# Recognising the D-Ribose-Binding Periplasmic Protein with a Small Binder

The target is the bacterial D-ribose-binding periplasmic protein.

Target sequence: MKRKIHLATAVVALAGLMAGAGGCGGDGKAKDDRPVIGVSLLNLSNEFIVMLKKAMEDKAAELNVRLIVTDAQRSAGRQIEQVERFIAQGVSAIIVNPCEVEASSPAVAKALAAGVPVVNVNSETRAAPTAFVGSRDEESARLAMEYIAQRLGGKGNVLMMQGFLGQAAQLKRDAGAREVLKNTPGLALLAEQSAKWDRGEALSLMENWIQSHGDKVQAVFCQNDEMAMGAVIALEQARRKDKVIVAGVDAIADALQAVRDGRLDATVFQDARGQGGGAVEAAVKLIRKQPCDKETFIPFQLVTKENVDKFLKR

Starting binder, 70 residues: MSKVEYFEPYIFERGDKVVVVYGYDKEKDTYHVVIYDKKKKEFLAEEELSKEEVKELLKDFKNLGGRPLF

A model of the two together, with the target as the first chain:
Amino acid sequence: MKRKIHLATAVVALAGLMAGAGGCGGDGKAKDDRPVIGVSLLNLSNEFIVMLKKAMEDKAAELNVRLIVTDAQRSAGRQIEQVERFIAQGVSAIIVNPCEVEASSPAVAKALAAGVPVVNVNSETRAAPTAFVGSRDEESARLAMEYIAQRLGGKGNVLMMQGFLGQAAQLKRDAGAREVLKNTPGLALLAEQSAKWDRGEALSLMENWIQSHGDKVQAVFCQNDEMAMGAVIALEQARRKDKVIVAGVDAIADALQAVRDGRLDATVFQDARGQGGGAVEAAVKLIRKQPCDKETFIPFQLVTKENVDKFLKR
Amino acid sequence: MSKVEYFEPYIFERGDKVVVVYGYDKEKDTYHVVIYDKKKKEFLAEEELSKEEVKELLKDFKNLGGRPLF
Repeated sequence: MKRKIHLATAVVALAGLMAGAGGCGGDGKAKDDRPVIGVSLLNLSNEFIVMLKKAMEDKAAELNVRLIVTDAQRSAGRQIEQVERFIAQGVSAIIVNPCEVEASSPAVAKALAAGVPVVNVNSETRAAPTAFVGSRDEESARLAMEYIAQRLGGKGNVLMMQGFLGQAAQLKRDAGAREVLKNTPGLALLAEQSAKWDRGEALSLMENWIQSHGDKVQAVFCQNDEMAMGAVIALEQARRKDKVIVAGVDAIADALQAVRDGRLDATVFQDARGQGGGAVEAAVKLIRKQPCDKETFIPFQLVTKENVDKFLKR
Repeated sequence: MSKVEYFEPYIFERGDKVVVVYGYDKEKDTYHVVIYDKKKKEFLAEEELSKEEVKELLKDFKNLGGRPLF
């Protein structure tokens, strides 16, 4: 059943405005009666988000609930439409992995208006959800940058690869990195640019930085491991990796292996199982009217060659 | 590009109708509002309303959160 929404019309006489939507009955055709949770994910091209989806699926199986998982493909507009469809389908709760702090906020507002519990996972929106499960992204950047500062003896040139500008994780990791730079006056931010969380973009950017900055490149902080691996590949191809410290965030599988092999100097473990599992747990508590924390923060952990084996077995 | 300031939503109810006010457009001086019918399970409207229009809309609605909007 389609719904008509007038986007630009001010409606002064709200009494009696009845769009005759042949109503969505309840989802009476469902073959099983498990609660259904609608999930709108930021972008399934990103390996961490794929890990997050897997963690949610595992927890949903454990808790005997169904997920409907959709990919917003970095479009806040698509994410809003996905949430509208979940509401129309009569899902019991919604999990949103927001595309943008501001532009994804209408999705949260609509879930709240419909009385459907909404959980934000991994990233926030300005419009407060029913619950939030994620990590303090500033902490990830502080851990990586403090490691770089230690390795450089407090002095040297650092370059920063940014994620998608405007996303909560990008903004917070930028702030965490800049806090360390402020507190370590011997470090200089030589260059910064977005590589959009993307390994190929990061490879190309690192190639350009090797050409433009040469021997001045001493360390690279990449706001995620996809970009860190792109940077490592470019530095290896230029035979420069042994002279450049590279740190990432997420602890994805090939980044962990690269840390073990000495190819990547450090990453920061972002616990996708804790975040994804926690978000499904929060949604189930809300469906069952059980006590649920408004915010749950999953800690980050620095990963170096000295401790990487603990993370390879997880 | 977006001049809308989103904030913690305000939720109002009257019978089967729910109104959520969740953003303010500084350029247009309007509020972002959604109106939902709980009985019909459908959105009745999505509007950008002036302060006066919001006050008139909410005249007989109960503020569920207790925080004043104005």

Every structure, contact and effect on binding described here is the output of computation; none has been measured in a laboratory.

## V34Q + E46D + E53K

The first candidate makes three replacements in the starting design, which serves as the first running best. Val34, on the binder's third strand, packs against the target's Lys110. Glu46, on strand 4, forms a salt bridge with Lys110, rests on the target's Ile5 and lies near the like-charged Glu84. Glu53, on the helix, has no steady contact with the target.

Predicted affinity is lower, so the starting design remains the running best. The model finds no reliable placement for this candidate, leaving no new contacts to read. One plausible factor is that glutamine puts a polar group where valine offered a nonpolar one, but three replacements arrive together and none can be singled out.

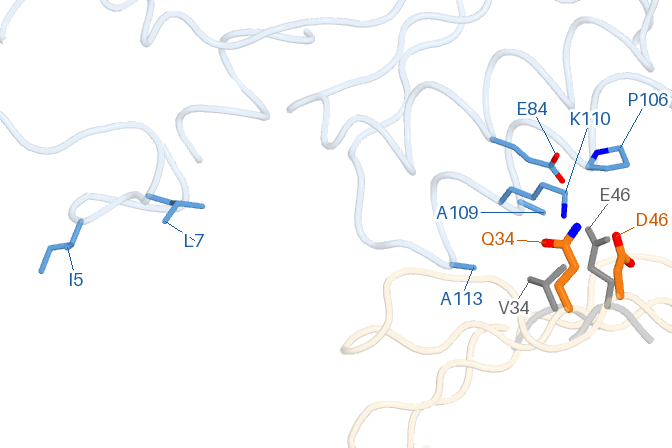
Close-up of V34Q and E46D, with the old side chains in gray, the new ones in orange and target residues including Glu84, Ala109 and Lys110 in blue. The close-ups each come from a single predicted structure, whose polar contacts are dashed; only those that persist from model to model count as bonds in the text.

## I11L + F12Y + V20A

Ile11 and Phe12 sit on the binder's first strand, Val20 on its second. Ile11 grazes the target's Leu112, Phe12 touches nothing steadily, and Val20 packs on the target's Ala113.

By the model, this candidate is far more likely to bind than the starting design, and all three replacements are carried forward. Leu11 now lightly touches both Leu112 and Ala113, Tyr12 still has no steady contact, and Ala20 only brushes Ala109 and Ala113. The binder also shifts: its Pro9 gains packing on Ala109, and its Tyr36 gains packing on Ile87. The smaller side chain at position 20 may let neighbouring residues settle closer to the target, though the three effects cannot be separated.

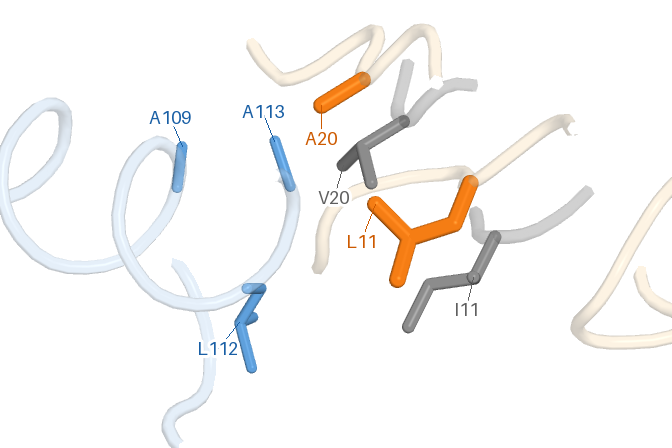
Close-up of I11L and V20A beside the target's Ala109, Leu112 and Ala113.

## V34F

This candidate has a single replacement, again at position 34 on strand 3, where Val34 packs on the target's Lys110.

Predicted affinity is higher, and Phe34 joins the running best. The new side chain packs on Ala109, Lys110 and Ala113. As the binder shifts, Leu11 begins to pack on Ala113 and Phe43 on Glu84, while Glu8 loses its packing on Ala128, Pro9 on Ala127 and Tyr22 on Ala109. The likely reason for the net gain is size: phenylalanine covers more of the target's largely nonpolar surface than valine can.

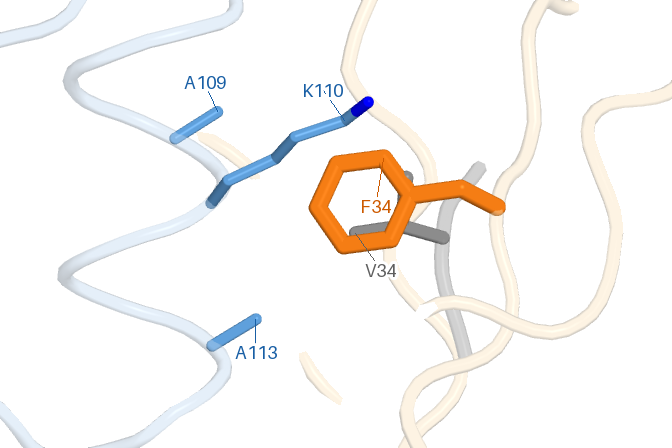
Close-up of V34F with the target's Ala109, Lys110 and Ala113.

## E8N + Y22I + K39S

Glu8 lies in the loop before the first strand and lightly touches the target's Arg126, Ala127 and Ala128. Tyr22, on strand 2, packs on the target's Pro106. Lys39, in the loop between strands 3 and 4, makes no steady contact.

The model again favors the candidate, by a plain margin, and the three replacements become part of the running best. The side chain of Asn8 forms a hydrogen bond to the backbone of Ala128. Ile22 packs on Ala109 as well as Pro106, and Pro9 regains its packing on Ala127. Ser39 remains without a steady contact. A nonpolar isoleucine plausibly suits the proline and alanine beneath it, but the gain belongs to the set, not to any one member.

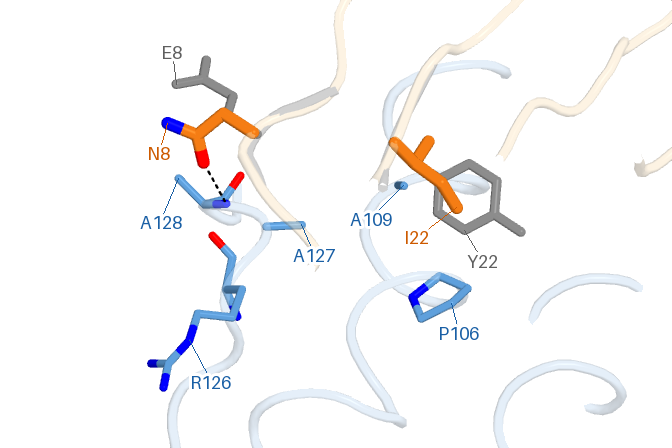
Close-up of E8N and Y22I near the target's Pro106, Ala109, Arg126, Ala127 and Ala128, with the old binder laid onto the new pose.

## P9V

Pro9, in the same loop as Asn8, packs on three target residues: Ala109, Leu112 and Ala127. Here valine takes its place, with nothing else altered.

Predicted affinity falls sharply, and proline stays in the running best. The binder shifts, and Val9 has no steady contact with the target. Since valine is also nonpolar, loss of greasy character is not a good explanation. Proline's rigid ring may help hold this loop in place, an inference that the contacts alone cannot confirm.

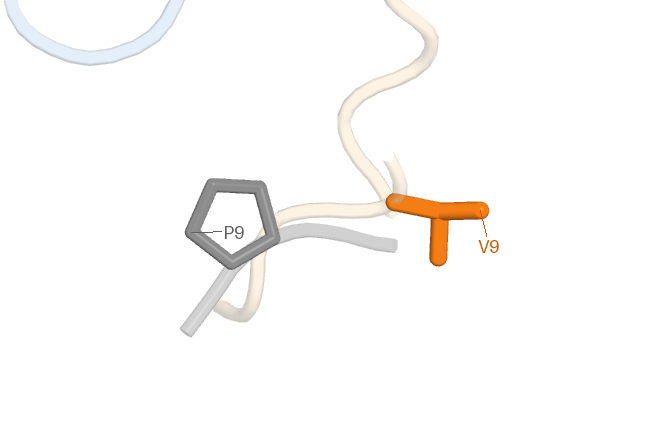
Close-up of P9V with the old binder laid onto the new pose, where no target residue is close enough to be drawn.

## F43W + E46Q + L49N

All three positions are on strand 4. Phe43 packs on the target's Glu84, Ile87 and Lys110. Glu46 holds its salt bridge with Lys110 while lying near Glu84, and Leu49 has no steady target contact.

This candidate is much less likely to bind, by the model, and the running best is unchanged. Trp43 packs on Lys110 and Ala113 but no longer on Glu84 or Ile87. Gln46 merely grazes Lys110, and Asn49 still touches nothing steadily. Elsewhere, Tyr6 gains packing on Arg126 but loses its backbone hydrogen bond to Glu102, and Phe34 loses Ala113. One probable cost is electrical: glutamine is neutral and cannot form a salt bridge with the lysine. The share owed to each replacement remains unknown.

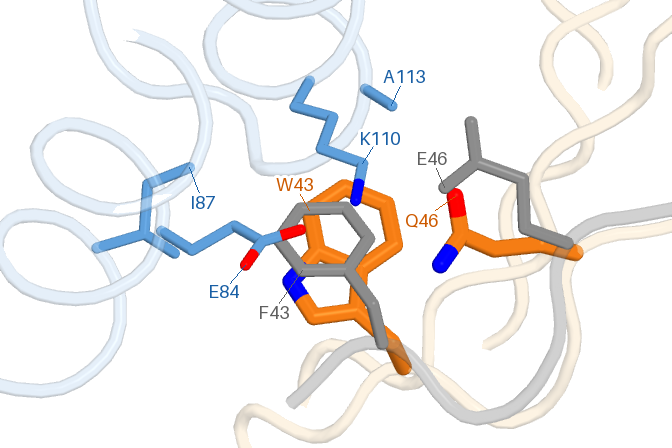
Close-up of F43W and E46Q with the target's Glu84, Ile87, Lys110 and Ala113.

## Y6K + F7Q + P9G

These replacements fall in the binder's first loop. Tyr6 packs on the target's Glu102, Ser105 and Pro106, and its backbone forms a hydrogen bond to Glu102. Phe7 lightly touches Arg126 and Ala127. Pro9 packs on Ala109, Leu112 and Ala127.

The model ranks the candidate far below the running best, which keeps all three original residues. Lys6 and Gly9 have no steady target contacts, and Gln7 only skims Arg126 and Ala128. The binder shifts, with Tyr36 exchanging Ile87 for Ala113 and Phe43 losing Glu84. Glycine has no side chain with which to replace proline's packing, which probably contributes, although the loss is shared among three replacements.

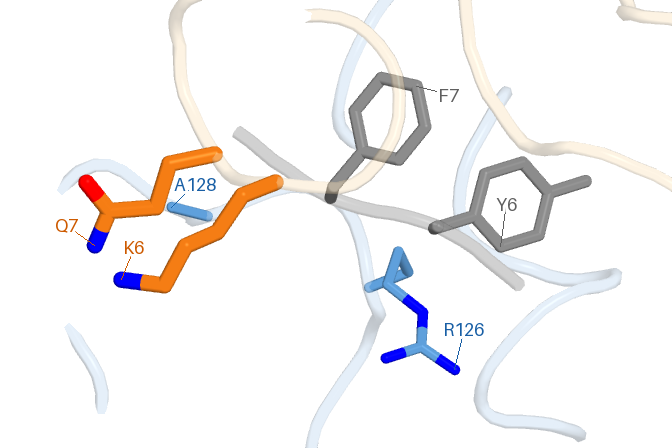
Close-up of Y6K and F7Q near the target's Arg126 and Ala128, with the old binder laid onto the new pose.

## K40L

Lys40 lies in the loop between strands 3 and 4, where it lightly touches the target's Leu14. This candidate changes it to leucine and leaves everything else alone.

Predicted affinity is essentially unchanged, so Lys40 is kept. The binder shifts, and Leu40 makes no steady target contact. Because the lysine had only a slight contact to lose, the near-tie is unsurprising.

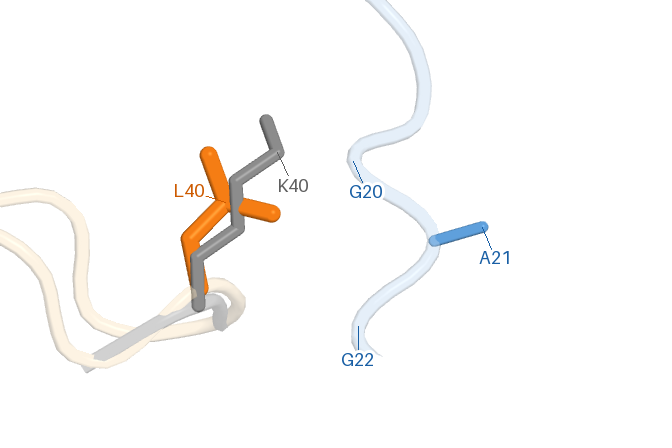
Close-up of K40L near the target's Gly20, Ala21 and Gly22, with the old binder laid onto the new pose.

## L11A

Leu11, on the first strand, packs on the target's Ala113. The replacement is alanine, again by itself.

The computed effect is a large loss, and Leu11 stays. No dependable placement emerges, so the new contacts cannot be described. With only one change made, the loss can be assigned to this position; alanine's smaller nonpolar surface is the likely cause.

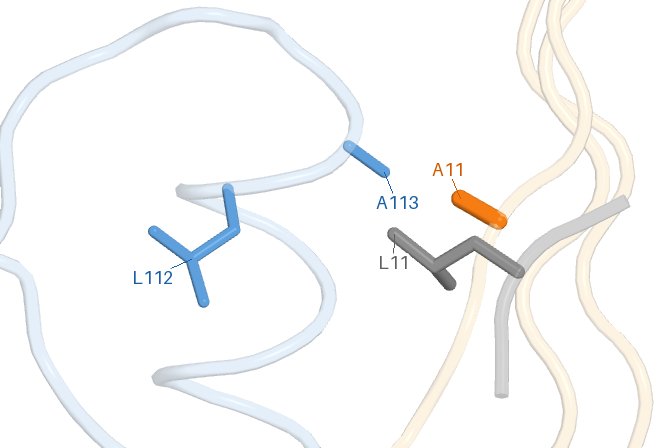
Close-up of L11A with the target's Leu112 and Ala113.

## I22A + Y36D + E48M

Ile22, on strand 2, packs on the target's Pro106 and Ala109. Tyr36, on strand 3, packs on Ile87 and Ala114. Glu48, on strand 4, has no steady contact.

Predicted affinity is far lower, and none of the three is adopted. The model does not settle on a trustworthy pose. Aspartate would bring a negative charge to a spot where tyrosine meets nonpolar target residues, a probable handicap, but its effect cannot be separated from that of the smaller Ala22 or of Met48.

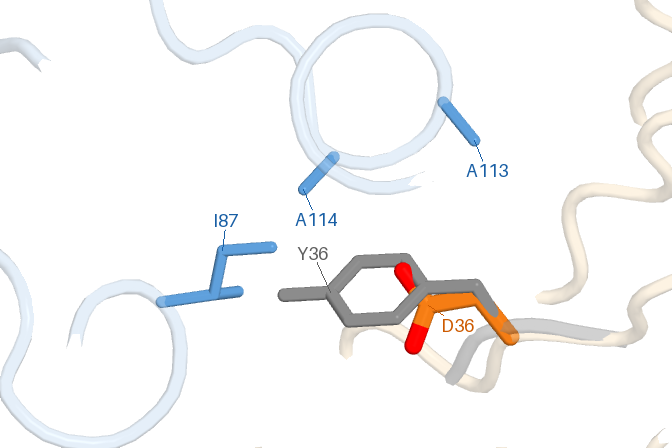
Close-up of Y36D near the target's Ile87, Ala113 and Ala114, with the variant laid onto the earlier design's pose.

## T30Y + F43Q + E47Y

Thr30, on strand 3, makes no steady contact. On strand 4, Phe43 packs on the target's Glu84, Ile87 and Lys110, while Glu47 grazes Ile5.

The candidate is much less likely to bind, according to the model, and the running best stands. Gln43 forms a hydrogen bond to Lys110, Tyr47 brushes Ala10 and Ala13, and Tyr30 has no steady contact. Tyr36 gains Ala113 and Lys38 gains Ala114, but Pro9 loses Leu112 and Glu46 loses both its salt bridge with Lys110 and its proximity to Glu84. The hydrogen bond from glutamine probably does not repay the loss of phenylalanine's nonpolar surface, though the other replacements may also matter.

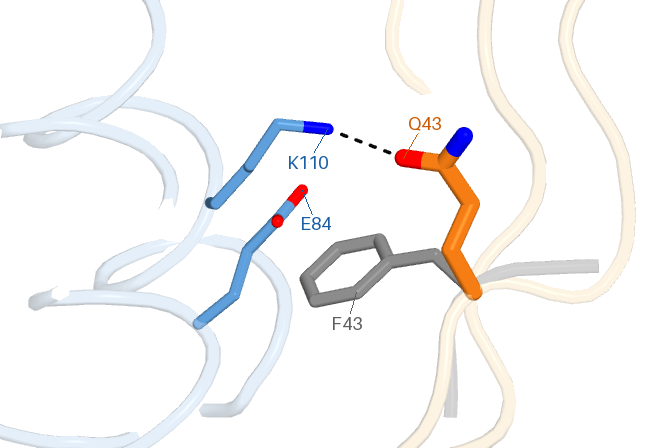
Close-up of F43Q near the target's Glu84 and Lys110, with the old binder laid onto the new pose.

## E5V + F7Y + E47I

Glu5 and Phe7 belong to the first loop: the former lightly touches the target's Glu102, the latter Arg126 and Ala127. Glu47, on strand 4, grazes Ile5.

Predicted affinity is lower, and the original residues are retained. Val5 and Tyr7 keep the same light touches, while Ile47 now packs on Ile5. The binder also shifts, so that Glu56 packs on Leu7 and Phe61 on Leu14, but Pro9 loses Ala127. With more packing gained than lost, the contacts do not explain the decline.

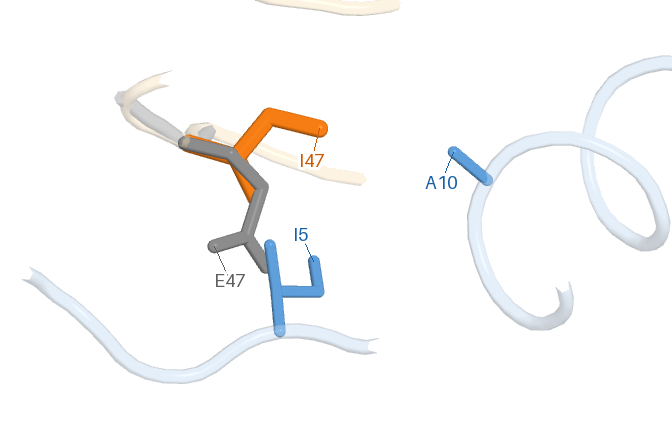
Close-up of E47I near the target's Ile5 and Ala10, with the old binder laid onto the new pose.

## F7I + S39F + K40V

Phe7 lightly touches the target's Arg126 and Ala127, Ser39 has no steady contact, and Lys40 brushes Leu14. The last two sit in the loop between strands 3 and 4.

The model predicts a large loss, and the running best does not change. Ile7 makes the same light touches as phenylalanine, whereas Phe39 and Val40 have no steady target contacts. The binder shifts, but little in these contacts accounts for so large a drop.

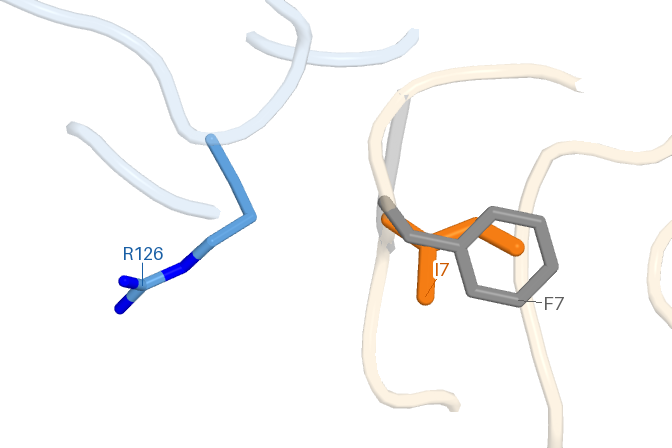
Close-up of F7I with the target's Arg126.

## A20L

Ala20, on strand 2, barely meets the target's Ala113. Leucine is the sole replacement.

Predicted affinity is far lower, and alanine remains. Leu20 does pack on Ala109 and Ala113, but the binder shifts and Phe34 loses its packing on those same two residues. Glu46 also moves away from Glu84. The larger side chain probably crowds out Phe34, so its own new contacts bring no net benefit.

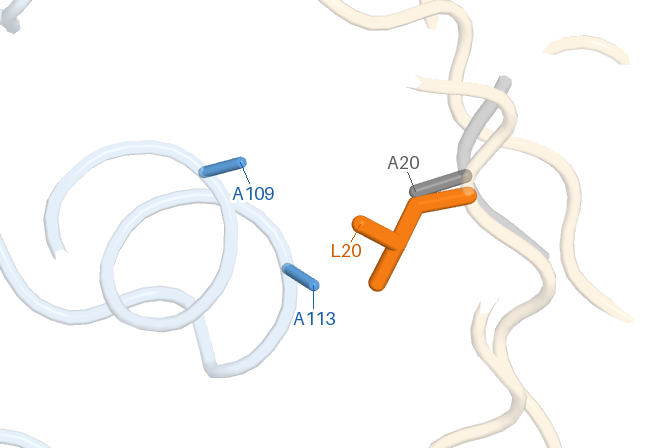
Close-up of A20L with the target's Ala109 and Ala113.

## F34W + Y36I + E42L

On strand 3, Phe34 packs on the target's Ala109, Lys110 and Ala113, and Tyr36 on Ile87 and Ala114. Glu42, on strand 4, has no steady contact.

By the model, binding is much less likely, and all three original residues stay. No firm pose is available to show what the new side chains do. Tryptophan's extra bulk may be too much for the space phenylalanine fills, but the combined change leaves that untested.

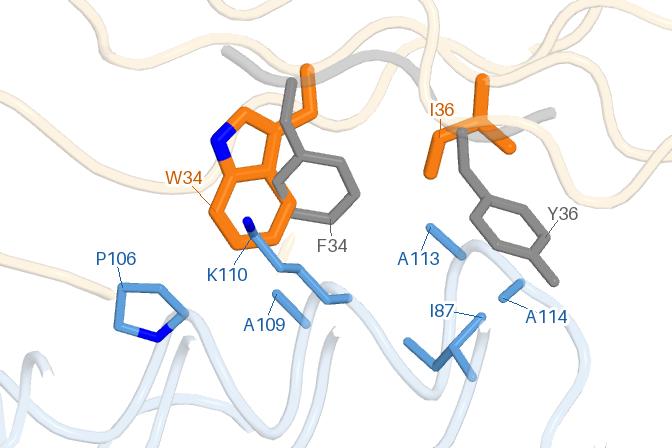
Close-up of F34W and Y36I with target residues including Ile87, Ala109, Lys110 and Ala113.

## N8V

Asn8, in the first loop, uses its side chain to form a hydrogen bond to the backbone of the target's Ala128. Valine replaces it in an otherwise unaltered running best.

Predicted affinity is lower, so asparagine is kept. Val8 only lightly touches Arg126 and Ala128, and the binder shifts. Valine's side chain cannot form hydrogen bonds, which likely explains at least part of the loss.

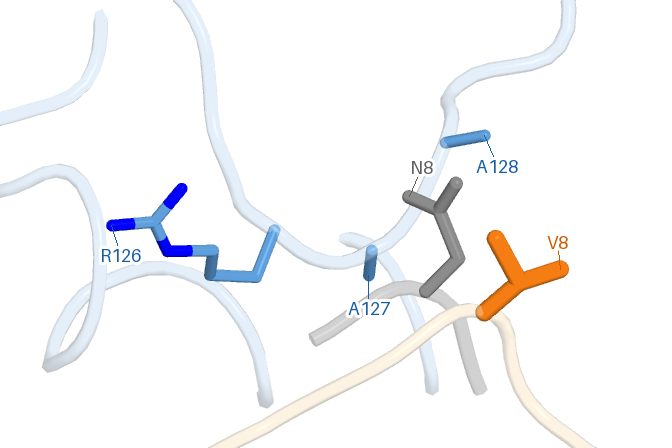
Close-up of N8V with the target's Arg126, Ala127 and Ala128.

## The best design overall

The best design is the one that combines I11L, F12Y, V20A, V34F, E8N, Y22I and K39S. Its predicted affinity is far higher than that of the starting design.

Final binder: MSKVEYFNPYLYERGDKVVAVIGYDKEKDTYHVFIYDKSKKEFLAEEELSKEEVKELLKDFKNLGGRPLF

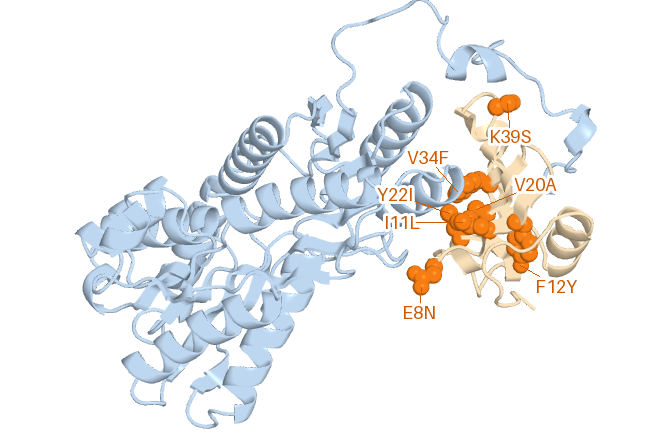
The whole final complex, with the target in pale blue, the binder in pale orange and the side chains that differ from the start as orange spheres.

## What this target wants from a binder

The predictions favor a mostly nonpolar surface against the target's Pro106, Ala109, Leu112 and Ala113, framed by a few polar contacts. The clearest lessons come from single replacements. Position 9 favors proline over valine, position 11 leucine over alanine, and position 34 phenylalanine over valine. Position 20 favors alanine over leucine: beside Phe34, more bulk can cost more than it adds. At position 8, asparagine is preferred to valine, consistent with a useful hydrogen bond to Ala128.

Other preferences are less certain because the replacements came in groups. The predictions are consistent with keeping Tyr6 over Glu102, Ser105 and Pro106, isoleucine at position 22, Tyr36 against Ile87 and Ala114, and Phe43 beside Glu84, Ile87 and Lys110. They also fit a glutamate at position 46 to pair with Lys110, despite the nearby negative charge of Glu84.

What the predictions advise against is shrinking Leu11, enlarging Ala20 or replacing Pro9. Polar or charged substitutes for the nonpolar and aromatic contact residues also look risky, though they were tried only in groups. Position 40 tolerates leucine, so it offers freedom but little expected gain. Finally, a new contact is not enough in itself: Leu20, Gln43 and Ile47 each gained one in a candidate that the model ranked lower.